The target is a BadM/Rrf2 family transcriptional regulator from Candidatus Kryptonia: MSGMVDISKSLGYAIHALIYMGIKGDKKLVRASEVARECGLSVSYMMKILQALRRAGIVDSTIGVKGGYVLARPLSKITLYDVIVAIEPARDEICYLSTAIGCRFKKNCLVRNLFGEVNEKVKISLKSVNLQAVVDSIGDKICIFFPHKI

The starting design is an 82-residue minibinder: GPLLKSLQRAHVIAVYAFVMANFYHNPTQQRLDDLDNDDDDDDDDERRRLRRLLRFYAARARTSLLLILINDELIAAVKAAQ

The predicted pose of the binder on its target:
């Protein structure tokens, strides 16, 4: 359970970083320092996030002094599920219900077992929502997550 | 039609809100503290709006789950009727 809380901090920043890169230009190379600045994070923390996304095939990176990151595919081809799995790769099963019900069980969680079908419906919904749809749907509220002008 | 578009947008918003609230199960300020990682609050109004938005999503985690399930069924029903 503690691992999900730590990864969830990275999840919000990962989503914001990917949206920034997509708005900037989905084929445009950006430096980790630029993404970190736009998300209000240290470069070292942003690099950890970007490396997780690279391992998952969501971003590509280049080597050397001119190094940077680029989206491996447009925002319309990156789902919320893809980002979650990239940030939490060691888990075979993710409990999407924990926030909604405040699950306190650490072992043999009966709520998750009894509501497995609900958990699967949430997973399907996460697979159906891409980052372009998020941008299009929340419109002007997206600037709340990017303190610097996009 | 316009009903389907509205349901699809509402579904996207509900799923996004659920994701933003999904990992909230520690003290209320934990996610807000991550977004306020600057040394000072020189953009106090913008950070105040962001904190309100995150509290709104956290308080709505159960509602967002219900909206996801309801909207998914409504979208399927509207598509089947067309």
């Amino acid at each position: 359970m503690s691992g999900m809380v730590d990864i969830s901090k990275s999840l919000g920043y990962a989503i914001h970083a990917l949206i920034y890169m997509g708005i900037k230009g989905d084929k445009k190379l950006v430096r980790a320092s630029e993404v970190a600045r736009e998300c209000g994070l240290s470069v070292s923390y942003m690099m950890k996030i970007l490396q997780a996304l690279r391992r998952a095939g969501i971003v590509d990176s280049t080597i050397g002094v001119k190094g940077g990151y680029v989206l491996a595919r447009p925002l319309s081809k990156i789902t919320l599920y893809d980002v979650i799995v990239a940030i939490e790769p060691a888990r075979d099963e993710i409990c999407y219900l924990s926030t909604a019900i405040g699950c306190r069980f650490k072992k043999n969680c009966l709520v998750r077992n009894l509501f497995g079908e609900v958990n699967e419906k949430v997973k399907i919904s996460l697979k159906s929502v891409n980052l372009q749809a998020v941008v299009d749907s929340i419109g002007d509220k997206i600037c709340i997550f990017f303190p610097h002008k996009i | 039609g316009p009903l389907l578009k509205s349901l699809q947008r509402a579904h996207v918003i509900a799923v996004y809100a659920f994701v933003m609230a999904n990992f909230y199960h520690n003290p209320t300020q934990q996610r807000l503290d991550d977004l306020d990682n600057d040394d000072d609050d020189d953009d106090d109004d913008e950070r105040r709006r962001l904190r309100r938005l995150l509290r709104f999503y956290a308080a709505r985690a159960r509602t967002s789950l219900l909206l996801i399930l309801i909207n998914d069924e409504l979208i399927a029903a509207v598509k089947a009727a067309q």

The binder meets the site with two helices. Helix 1 lies along a largely hydrophobic surface that includes target Leu11, Val122, Leu126, Val129, Val134 and Phe145, while helix 2 reaches target Leu97, Thr99, Ala100, Val118 and Lys121. All structures and binding outcomes here are computed predictions, and none has been measured. Each variant is made from, and compared with, the best design so far, called the reference.

## Position 15

The first variant changes binder valine 15 to phenylalanine, in helix 1, where the valine rests against target Leu126 and Val129. It ranks lower than the starting design. No reliable binding pose emerges, so the reason is uncertain, but the ring may be too large for the space valine fills.

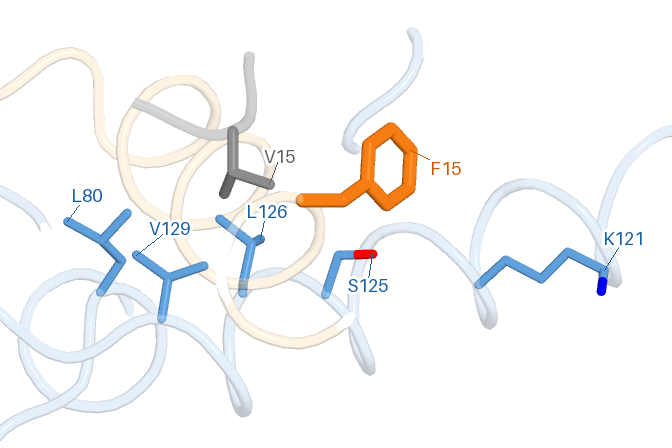
Valine 15 to phenylalanine, overlaid on the reference pose near target Leu126 and Val129, with the old side chain gray, the new one orange and target residues blue. Throughout, dashed lines are the polar contacts of just the one model drawn; only those that persist from model to model count as bonds in the text.

## Positions 19 and 68

Two binder substitutions come together: valine 19 to tyrosine and isoleucine 68 to tyrosine. Val19 in helix 1 contacts target Leu11, and Ile68 in helix 2 grazes target Ser125. Predicted binding is reduced, and the binder cannot be placed with confidence. Either bulky ring could be crowding the interface.

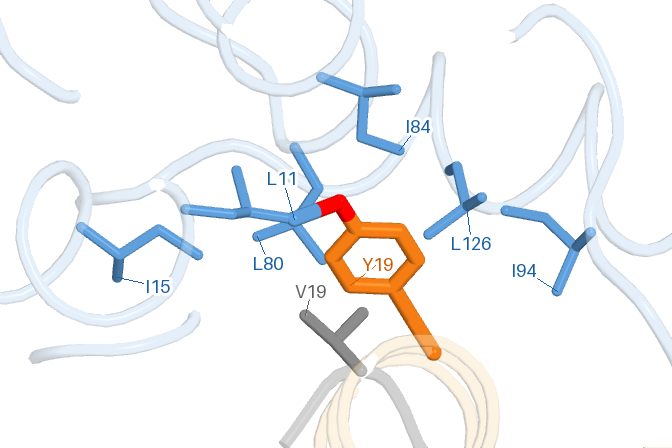
Valine 19 to tyrosine among target Leu11, Ile15, Leu80 and Leu126.

## Position 68

Binder isoleucine 68 to tyrosine is now tried alone, at its glancing contact with target Ser125. This variant also scores below the reference and lacks a dependable pose. Tyr68 is thus unfavorable by itself, perhaps through its size, and the effect of binder Tyr19 remains unresolved.

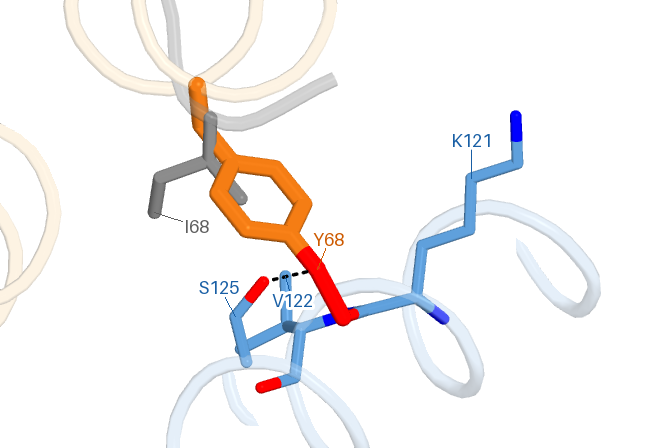
Isoleucine 68 to tyrosine beside target Lys121, Val122 and Ser125.

## Position 16

Changing binder tyrosine 16 to isoleucine replaces a helix 1 ring that lies against target Val134, Ile138 and Phe145. The variant ranks lower, with its placement uncertain. Isoleucine is hydrophobic too, but probably cannot span this patch as a broad aromatic ring does.

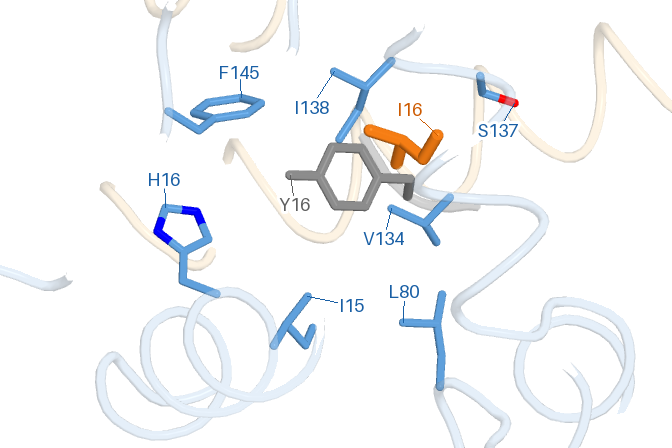
Tyrosine 16 to isoleucine facing target Val134, Ile138 and Phe145.

## Position 11

The next substitution is binder histidine 11 to lysine, in helix 1, where the histidine only brushes target Ser125 and Ser128. Predicted binding is improved, and this variant becomes the reference. The lysine lies against target Ser125 and hydrogen bonds to Ser128, suggesting that a longer, flexible donor reaches these hydroxyls more easily. The pose also shifts, adding hydrogen bonds to target Ser8, Tyr96 and Thr99 while helix 2 gives up some hydrophobic contacts, so the benefit may not be purely local.

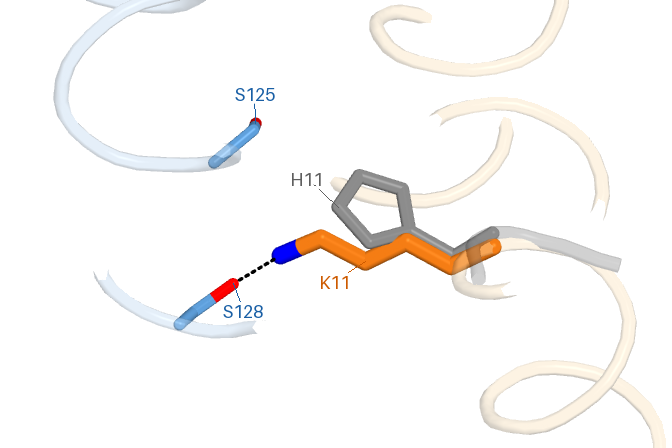
Histidine 11 to lysine next to target Ser125 and Ser128.

## Positions 62 and 65

In binder helix 2, arginine 62 to valine is paired with leucine 65 to phenylalanine. The arginine touches target Ala100 and hydrogen bonds to its backbone, while the leucine contacts target Leu97 and Val118. The pair scores below the reference. Valine makes no lasting target contact, and phenylalanine keeps target Val118 but trades Leu97 for Val122. Losing the backbone bond is a plausible cost, though neither substitution is isolated.

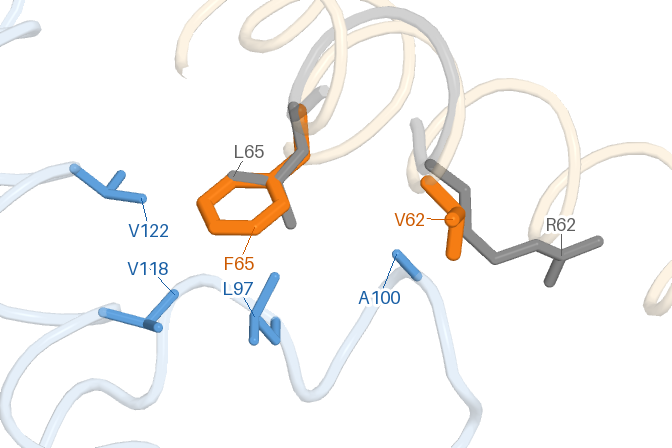
Arginine 62 to valine and leucine 65 to phenylalanine, with target Leu97, Ala100, Val118 and Val122.

## Position 72

This variant changes binder aspartate 72 to leucine, at a helix 2 position that hydrogen bonds to target Ser125. It ranks far lower, and no trustworthy pose is found. Leucine's side chain cannot accept a hydrogen bond, so the serine hydroxyl probably loses a useful partner.

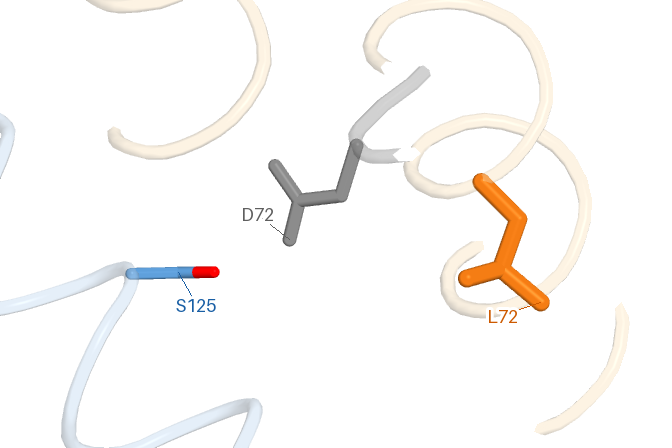
Aspartate 72 to leucine, overlaid on the reference pose beside target Ser125.

## Position 60

Binder arginine 60 to isoleucine alters a helix 2 residue with no consistent target contact. The variant scores above the reference and replaces it, carrying Lys11 along. Isoleucine makes no consistent contact either. Elsewhere, binder Asn26 gains a hydrogen bond to the backbone of target Ile7, while binder Asn22 loses backbone-mediated bonds with target Tyr96 and Thr99. These contacts do not clearly explain the improvement.

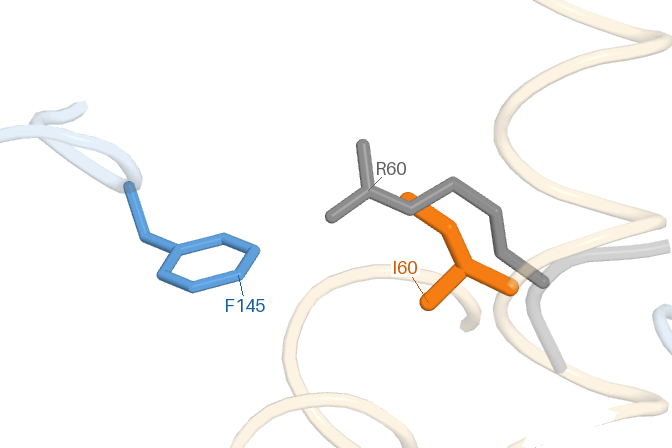
Arginine 60 to isoleucine, shown with target Phe145.

## Positions 61 and 62

Neighbors in binder helix 2 change together, alanine 61 to tyrosine and arginine 62 to tyrosine. Both original residues touch target Ala100, and the alanine also meets target Thr99. Predicted binding is reduced. Both tyrosines settle on target Leu97 in a shifted pose, and binder Phe18 loses its contact with target Tyr96. The rings may be too large for this close approach, although their separate effects are unknown.

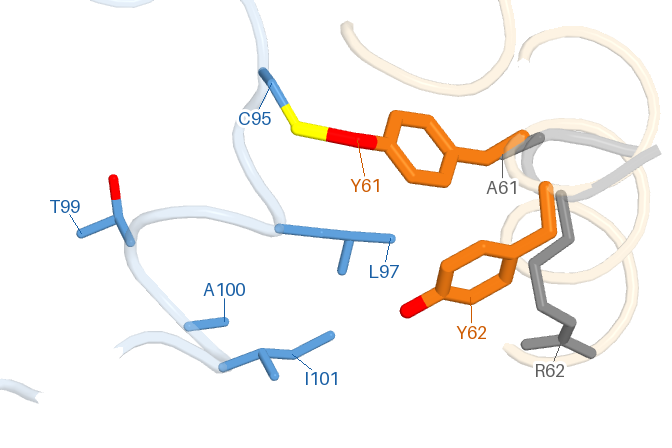
Alanine 61 to tyrosine and arginine 62 to tyrosine near target Leu97, Thr99 and Ala100.

## Position 65

Binder leucine 65 to histidine changes the side chain lying against target Leu97 and Val118. The variant scores far below the reference and has no well-defined pose. A polar imidazole is probably a poor match for these aliphatic side chains, which offer it no hydrogen bonds.

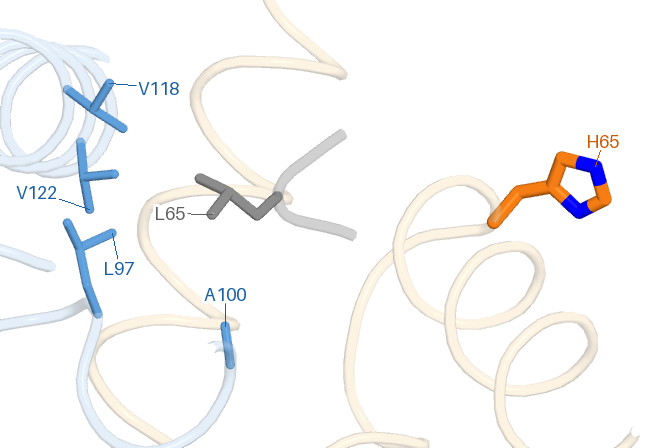
Leucine 65 to histidine, overlaid on the reference pose near target Leu97 and Val118.

## Position 9

Early in binder helix 1, arginine 9 to serine replaces a residue that leans on target Ser137 and hydrogen bonds to its backbone. Predicted binding is greatly reduced. The new serine only skims that residue, and the bond from binder Asn26 to target Ile7 also disappears. Serine seems too short to reach the backbone as arginine does.

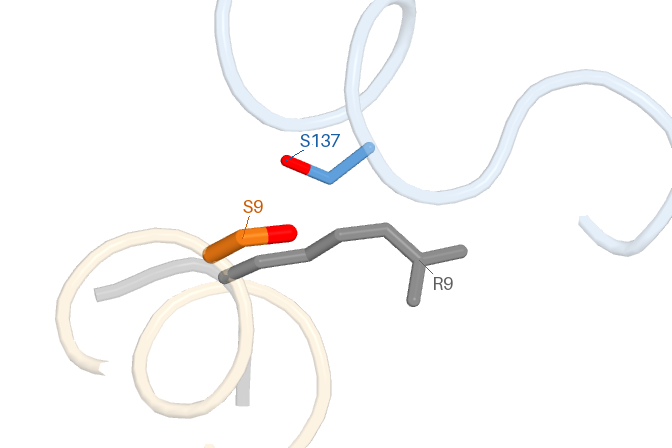
Arginine 9 to serine opposite target Ser137.

## Position 61

The substitution here is binder alanine 61 to lysine, where the alanine sits against target Thr99 and Ala100. It ranks far lower. Lysine retains target Ala100, but the pose moves and helix 1 loses contacts with target Thr99 and Ile7. As with the earlier tyrosine pair, added bulk may displace the binder.

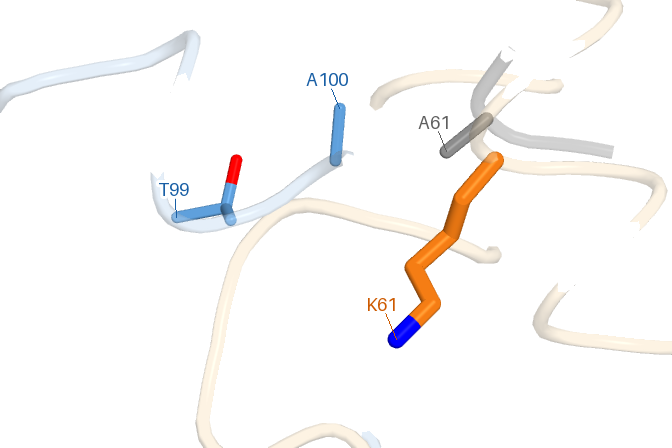
Alanine 61 to lysine beside target Thr99 and Ala100.

## Position 24

Binder tyrosine 24 to serine changes a helix 1 residue that contacts target Pro147 and His148 and hydrogen bonds to the backbone of target Phe145. The result scores far below the reference, without a reliable pose. Serine keeps a hydroxyl, but presumably lacks both the reach to deliver it and the ring's packing surface.

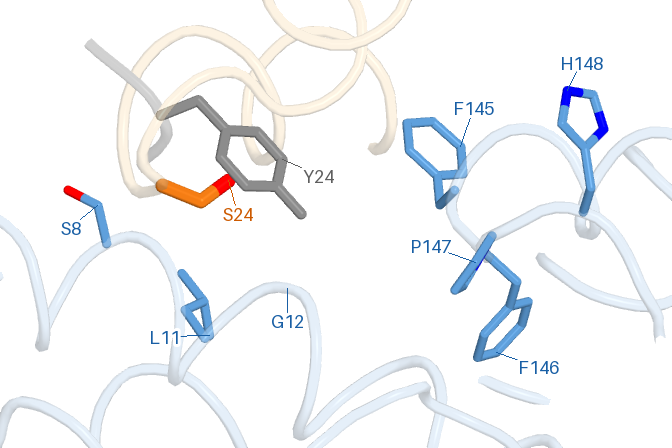
Tyrosine 24 to serine near target Phe145, Pro147 and His148.

## Position 18

In binder helix 1, phenylalanine 18 to valine replaces a ring in contact with target Tyr96 and Val122. Predicted binding is sharply reduced. Valine hardly reaches either residue and the pose shifts, suggesting that this spot needs size as well as hydrophobicity.

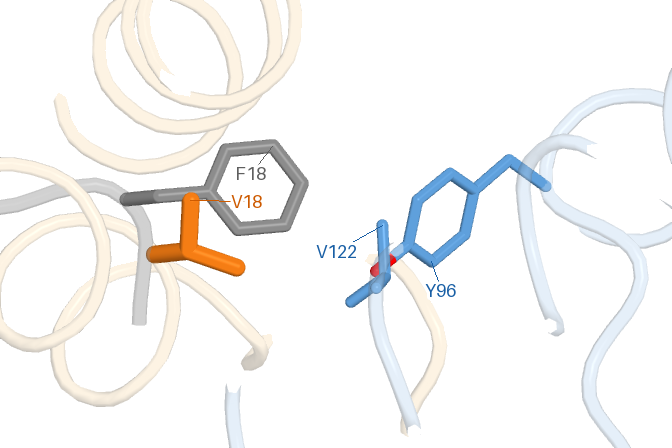
Phenylalanine 18 to valine with target Tyr96 and Val122.

## Positions 23 and 27

This variant combines phenylalanine 23 to tryptophan with proline 27 to leucine in binder helix 1. The phenylalanine touches target Ile7 and Leu11, and the proline touches target Lys9 and Ile150. It ranks far higher and becomes the reference.

Tryptophan hydrogen bonds to the backbone of target Lys9 and spreads across target Lys9, Leu11, Gly12, Tyr13 and Pro147. Binder Leu27 contacts target Lys9, and binder Gln30 now does too. The indole offers a wider surface and an NH donor that phenylalanine lacks, while removing proline may steady the helix. Either or both could account for the gain.

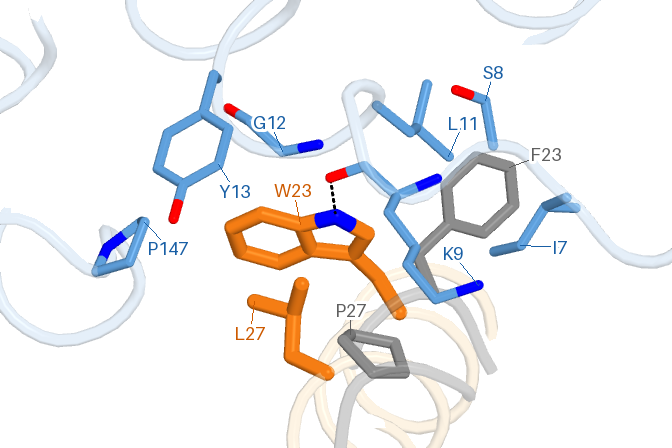
Phenylalanine 23 to tryptophan and proline 27 to leucine near target Lys9, Leu11, Gly12, Tyr13 and Pro147.

## Position 22

Binder asparagine 22 to glycine removes a helix 1 side chain that touches target Ile7 and hydrogen bonds to target Thr99. Predicted binding is essentially unchanged, and the reference keeps asparagine. Glycine makes only faint contact with either residue, so that hydrogen bond appears to contribute little.

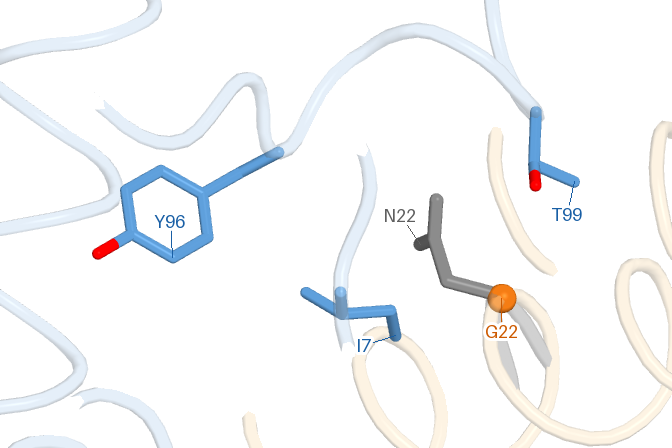
Asparagine 22 to glycine near target Ile7, Tyr96 and Thr99.

## Positions 23 and 26

Binder tryptophan 23 to methionine comes with asparagine 26 to valine. The tryptophan covers the patch around target Gly12 and bonds to the backbone of target Lys9, while the asparagine bonds to that of target Ile7. The variant scores below the reference. Methionine still touches target Lys9, Leu11 and Gly12 but loses Tyr13 and Pro147, and valine meets target Asp6. Both backbone bonds are gone. Lost bonding and narrower coverage could each matter, and the pair does not separate them.

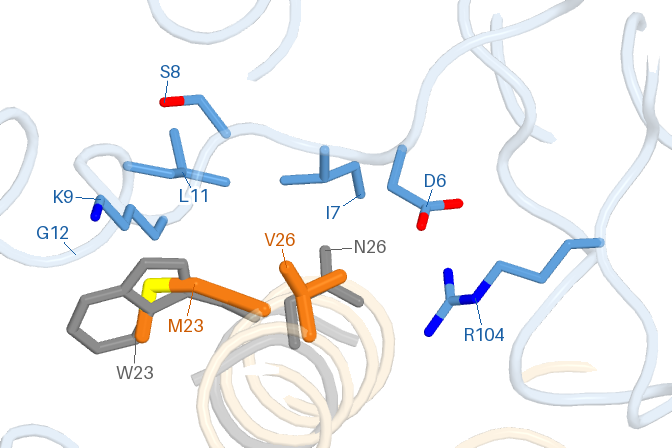
Tryptophan 23 to methionine and asparagine 26 to valine near target Asp6, Ile7, Lys9 and Leu11.

## The resulting design

The best design carries histidine 11 to lysine, arginine 60 to isoleucine, phenylalanine 23 to tryptophan and proline 27 to leucine. It ranks far higher than the start, and its interface is predicted with confidence.

Its sequence is: GPLLKSLQRAKVIAVYAFVMANWYHNLTQQRLDDLDNDDDDDDDDERRRLRRLLRFYAAIARTSLLLILINDELIAAVKAAQ

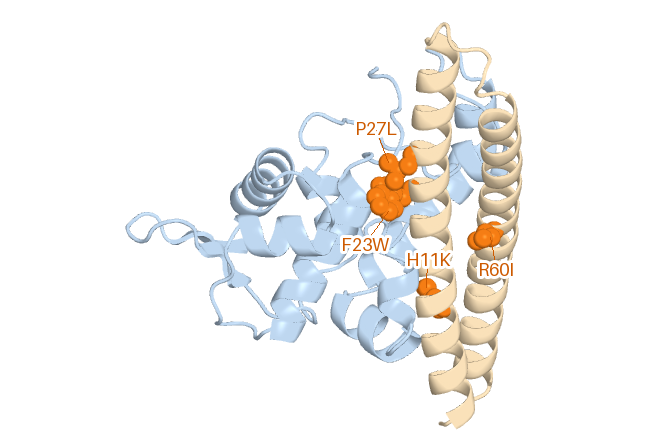
The whole final complex, with the target pale blue, the binder pale orange and side chains that differ from the start as orange spheres.

## What this target wants

The predictions favor a hydrophobic face on binder helix 1, with large aromatics at 16, 18 and 24 and a compact valine at 15. Binder Trp23 together with Leu27 gives the largest step, covering the region around target Lys9. On helix 2, they favor a small residue at 61, against target Thr99 and Ala100, and leucine at 65, against target Leu97 and Val118.

Around this core, the favored polar residues are those that can reach a partner: binder Arg9 at target Ser137, and binder Lys11 and Asp72 near target Ser125, although their hydrogen bonds seen along the way do not appear in the final model. Binder Asn26 and Arg62 bond to the target backbone but are changed only in pairs, so their individual value is uncertain. Binder Ile60 is favored for unclear reasons, and position 22 tolerates glycine.

The predictions argue against shrinking the binder's aromatics or Arg9, adding bulk at 15, 61 or 68, placing a polar ring at 65, and making 72 hydrophobic.